# Reading the interface of a minibinder against an OmpH family protein

The starting design was a 71-residue minibinder, two helices joined by a loop, lying along the helices of an OmpH family outer membrane protein from Acidisoma.

Target sequence: MRYLSRSMVAVAAALILSPGAVYAQTSQGWFVPNQGGQSSAKHGTAAPSHTARRAVAMPDMGPAIPVAPASDPKAEAAAQAQASAPIPTLPTLMKESPPPAPIIGVIGVPDVLQASTAAQAVQKEIEARRAALTAEVKKEQDMWRRVQAALADPNAHYTQDDLRKRELALQQRIGNSQLAFRNNEARIQAAAQVSLGQIERTLIAVIRQVSTSRGMNLVLHRAQVALNMNEFDITTEVTKQLNQVLPSVTVPPDSAFSKVTAAAMQAQQQADQGQGPIGQ

Starting binder: SLSDSEIKSEIIDGLMDIDVELMEIKQKLYEFLGNNPDASPGITAIVEKLIDKIKELMDEVWDAIDAVFDA

Binder helix 1 paired acidic side chains with target K138 and R145, with M16, V20 and M23 supplying nonpolar contact. The loop sat by target P110 and Q114, and helix 2 laid two aromatic rings around target I174. All structures, and all judgments of whether a mutation raised, lowered or preserved binding, came from computation rather than experiment. Each trial was compared with the working design, the best variant up to that point.

## The face of helix 2

The first trial, I51→M, decreased predicted affinity sharply. I51 had no lasting contact with the target, and the mutant could not be placed reliably, so contacts did not explain the drop. Methionine may have disturbed the binder's own fold.

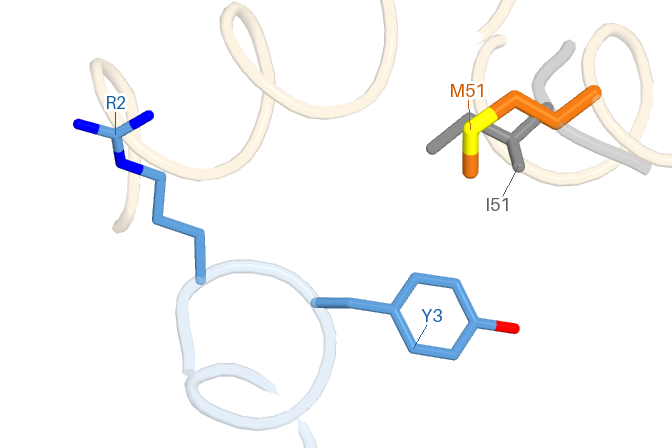
I51→M near target R2 and Y3, with the old side chain in gray, the new one in orange and target residues in blue. Only one of the repeated predictions is pictured each time, with dashes for its possible hydrogen bonds; some don't hold up in repeat predictions, and the text doesn't count them.

W62→L left predicted affinity about the same. The tryptophan had spanned target W144, I174 and Q178, while leucine reached only Q178. The binder resettled, however, forming hydrogen bonds from its D19 to target Q178 and from its M58 backbone to target R182, which may have compensated. W62 stayed.

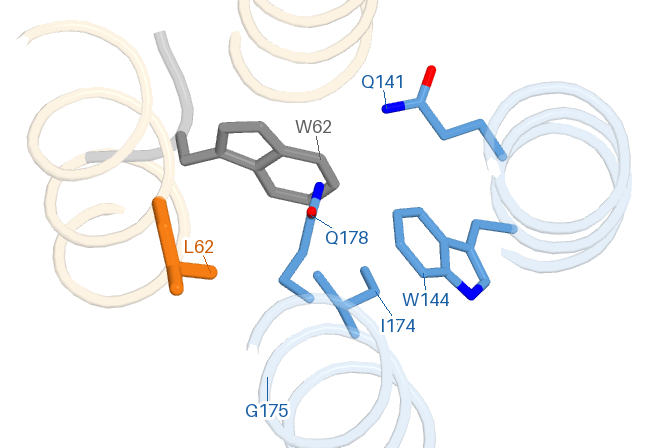
W62→L with target W144, I174 and Q178.

## The ends of helix 1 and the loop

E6→Q, early in helix 1, made no real difference to predicted binding. Glutamate had grazed target A152 and P154; glutamine rested more fully on A152, while binder M16 and V20 slipped off target Q141 and K138. The mutation was not kept.

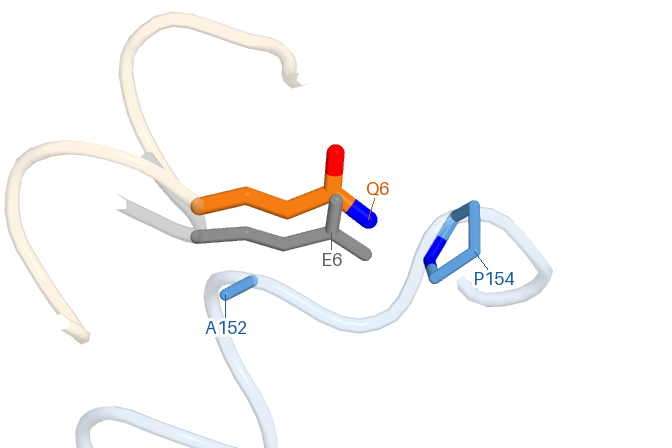
E6→Q beside target A152 and P154.

In the loop, D38→N was predicted to improve binding and entered the working design. A glancing contact with target P110 became a close one. With target D111 nearby, removing a negative charge plausibly let the loop settle more comfortably.

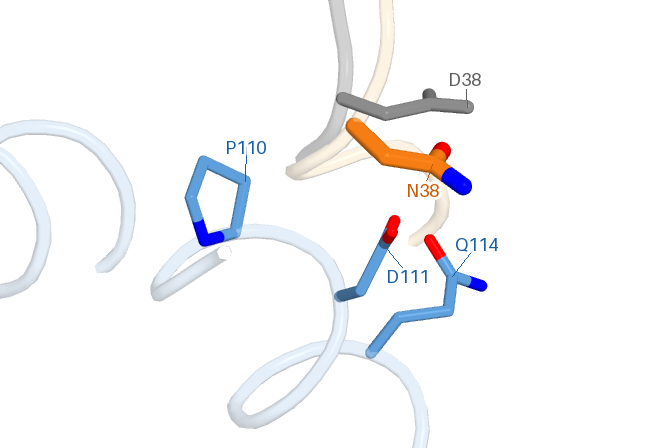
D38→N with target P110, D111 and Q114.

The G34→Y variant, altered late in helix 1, was expected to be a weaker binder. Tyrosine leaned on target Q123, which glycine had hardly reached, but the binder moved and its Q27 lost a hydrogen bond to the backbone of target E127. The ring may have been too bulky for the original seating, and G34 remained.

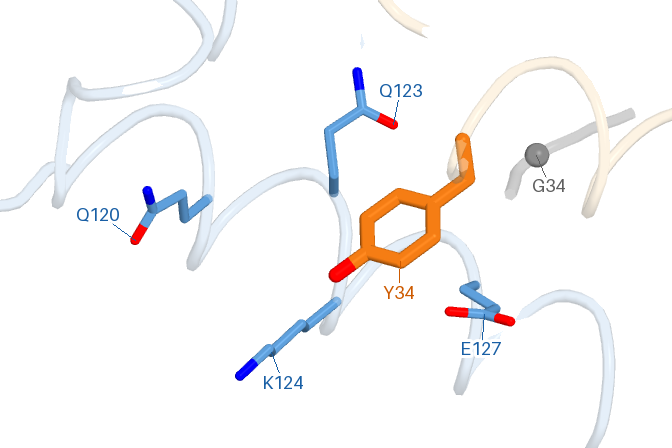
G34→Y among target Q120, Q123, K124 and E127.

One turn earlier, Y30→E was predicted to impair binding severely and was discarded. Tyrosine had lain against target R130, and the mutant had no dependable bound position. Although glutamate can pair with arginine, this site seemed to need the broad surface of a ring more than an opposite charge.

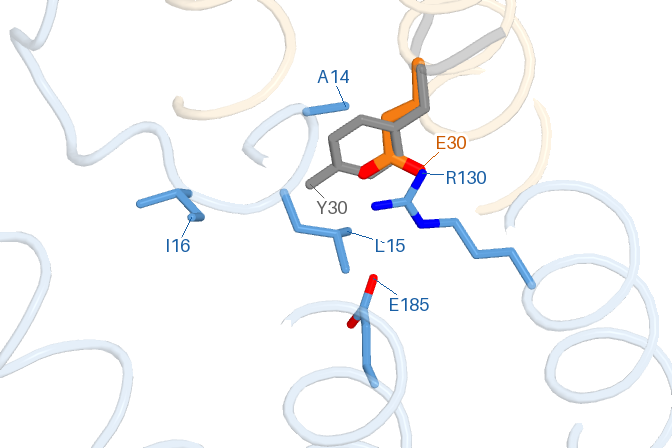
Y30→E, overlaid on the earlier design's pose, with target residues including R130 and E185.

## The tip formed by both chain ends

Predicted affinity fell steeply with F69→L, at the end of helix 2. Phenylalanine had covered target L170, Q171 and I174, whereas leucine held only Q171. Binder W62 also came away from target W144 and I174, and binder D66 lost its hydrogen bond to target Q171. The ring, which was retained, appeared to anchor this whole end.

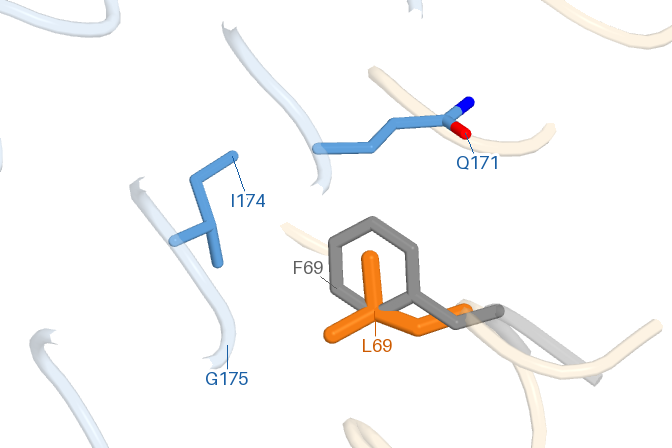
F69→L with target Q171, I174 and G175, the old binder overlaid on the new pose.

On helix 1, S9→T decreased predicted affinity and was set aside. Threonine kept serine's contact with target Q148 and even added a hydrogen bond to it, so the contacts offered no explanation. Its β-branched side chain may have suited the helix less well.

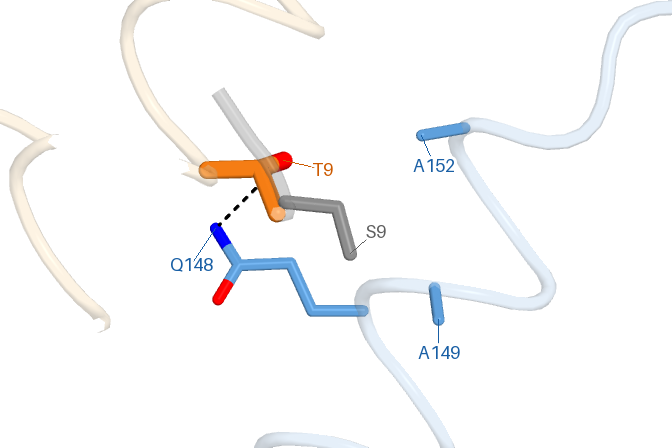
S9→T beside target Q148, A149 and A152.

F69→V was predicted to impair binding, though less drastically than leucine had, and was also dropped. Valine likewise touched only target Q171; binder W62 lost target I174, and binder D70 lost its hydrogen bond to target Q171. Both replacements suggested that a smaller aliphatic group could not span this patch, but size did not explain why valine fared less badly.

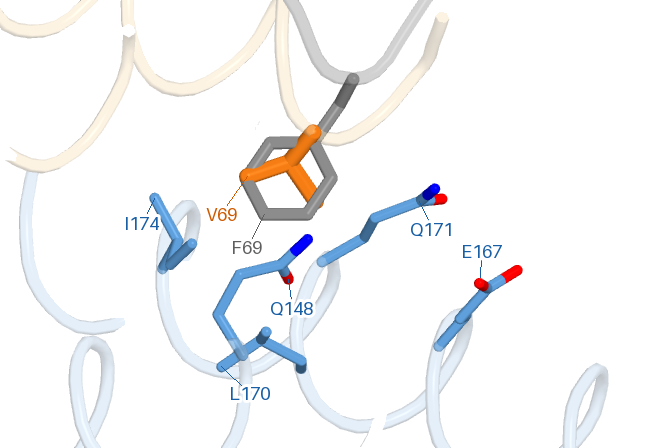
F69→V with target E167, L170, Q171 and I174.

With E6→S, predicted affinity held steady. Serine only brushed target A152, and a new hydrogen bond from binder N38 to target D111 brought no net benefit. E6 was left in place, though neither its charge nor its length seemed important.

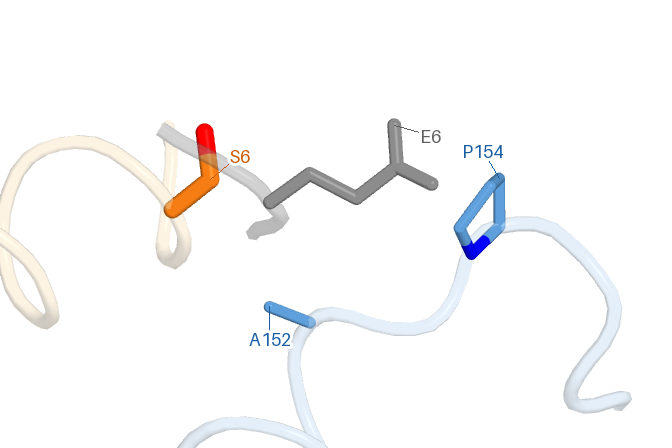
E6→S near target A152 and P154.

## Along helix 1

The E31→D variant was expected to be a stronger binder and became the working design. Aspartate, like glutamate, sat against target E127, so the like charges remained close. As the binder shifted, its Q27 traded a hydrogen bond with the backbone of target E127 for one with target T134, and its N38 bonded to target D111. The shorter side chain probably helped by letting the helix seat differently.

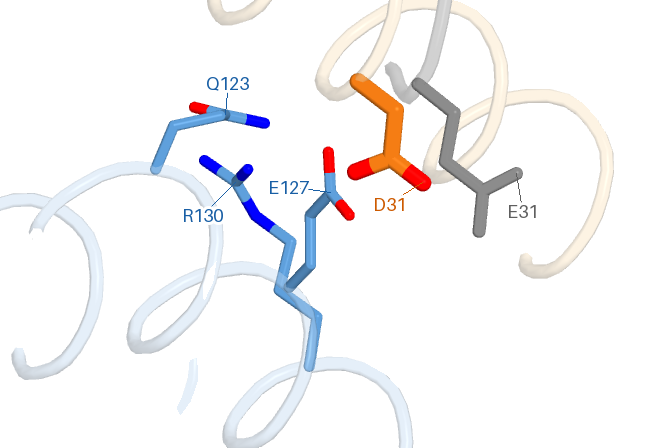
E31→D with target Q123, E127 and R130.

At the same position, D31→L decreased predicted affinity. Leucine still touched target E127 and removed the charge repulsion, but binder N35 lost hydrogen bonds to target Q114 and E127, and binder N38 drew away from target Q114. Those losses apparently outweighed any electrostatic relief, and D31 stayed.

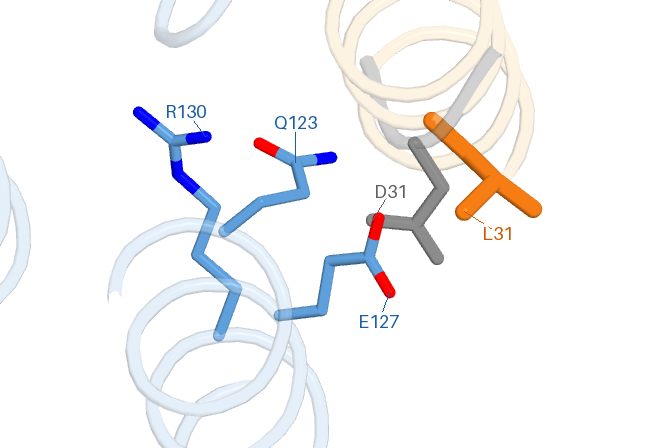
D31→L with target Q123, E127 and R130.

I12→L increased predicted affinity and was carried forward. Isoleucine had only skimmed target Q148, while leucine nestled against it. Moving the branch one carbon outward likely improved the fit, and leucine's greater preference for helices may also have helped.

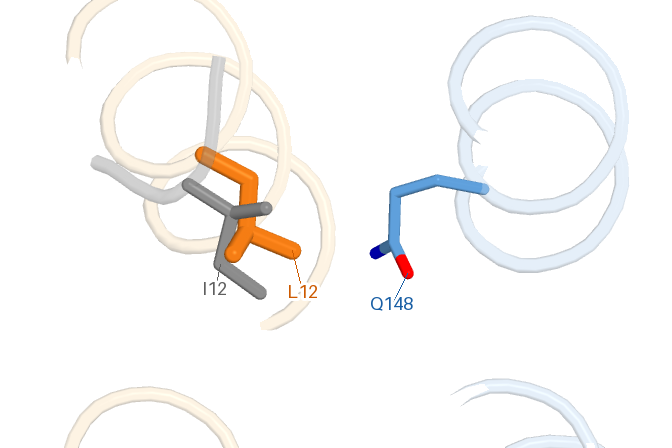
I12→L beside target Q148.

## The middle of helix 2

M58→Q was predicted to preserve binding and was not adopted. Neither side chain engaged the target consistently. A salt bridge that binder D31 had by then formed with target R130 disappeared without evident cost.

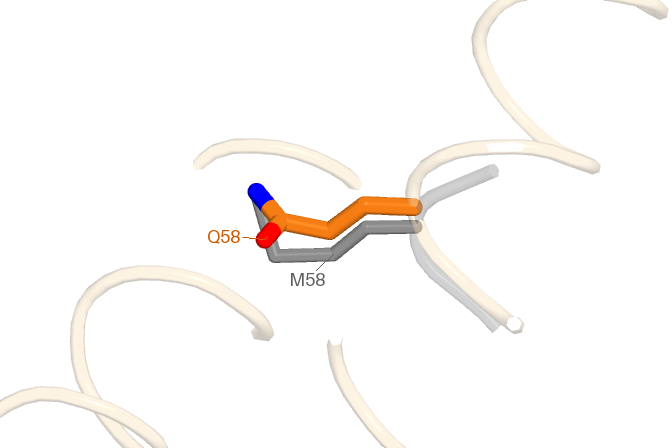
M58→Q, with no target residue close enough to be drawn.

Next door, D59→Q left predicted affinity essentially unchanged. A salt bridge to target R182 became a hydrogen bond, suggesting that a neutral polar partner was enough. The working design kept D59.

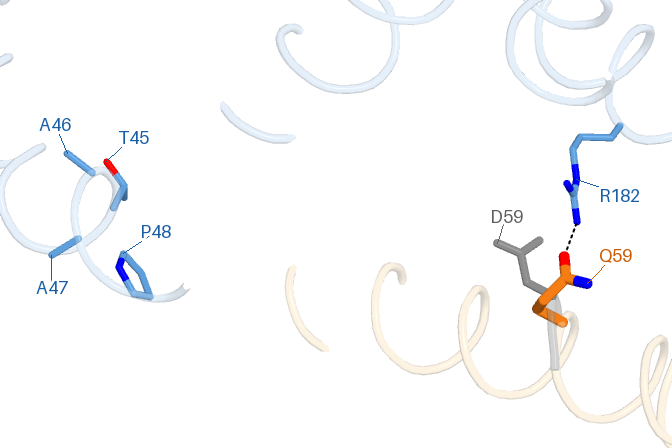
D59→Q with target R182 and the stretch from T45 to P48.

The charge reversal E48→R was also neutral for predicted binding and was left out. Neither residue made a persistent contact with the target, which fitted the lack of effect.

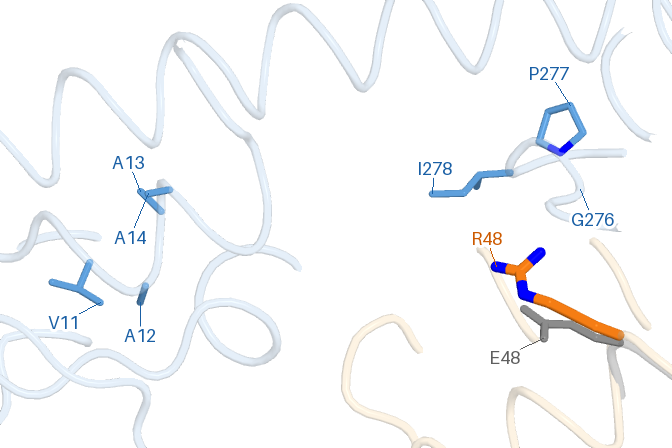
E48→R with target V11 to A14 and G276 to I278.

## The interface as a whole

The best design combined I12→L/E31→D/D38→N. Its interface was modelled with confidence, and it was expected to be a much stronger binder than the starting design.

Final binder: SLSDSEIKSEILDGLMDIDVELMEIKQKLYDFLGNNPNASPGITAIVEKLIDKIKELMDEVWDAIDAVFDA

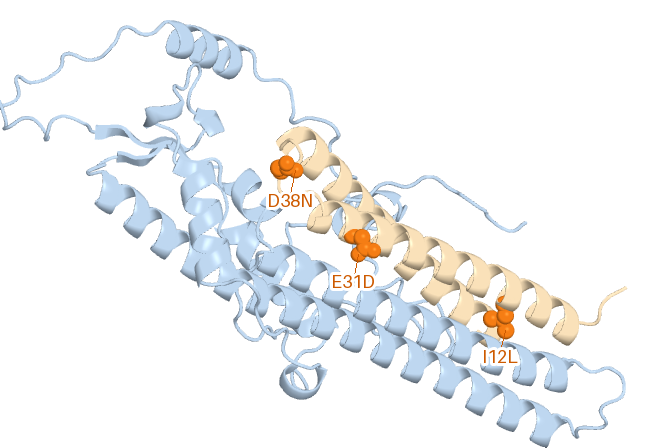
The final complex, with the target in pale blue, the binder in pale orange and the side chains that differ from the start as orange spheres.

The predictions favored aromatic anchors at two distant binder positions: Y30 against target R130, and F69 across target L170, Q171 and I174. They also favored leucine at binder position 12 and serine at 9, both beside target Q148, a short aspartate at 31, and a neutral asparagine at 38 next to target P110.

In the final model, binder D13 and D17 paired with target R145, binder E24 with target K138, and binder K26 with target E185, around the binder's nonpolar M16, V20 and M23. None of these was varied, so their importance remained untested. Binder positions 6, 48, 58, 59 and 62 tolerated the replacements tried.

The changes to avoid in the binder, going by the predictions, were an acid at 30, smaller aliphatic groups at 69, a bulky ring at 34, threonine at 9, leucine at 31, and methionine in place of I51, even though that isoleucine had no steady hold on the target.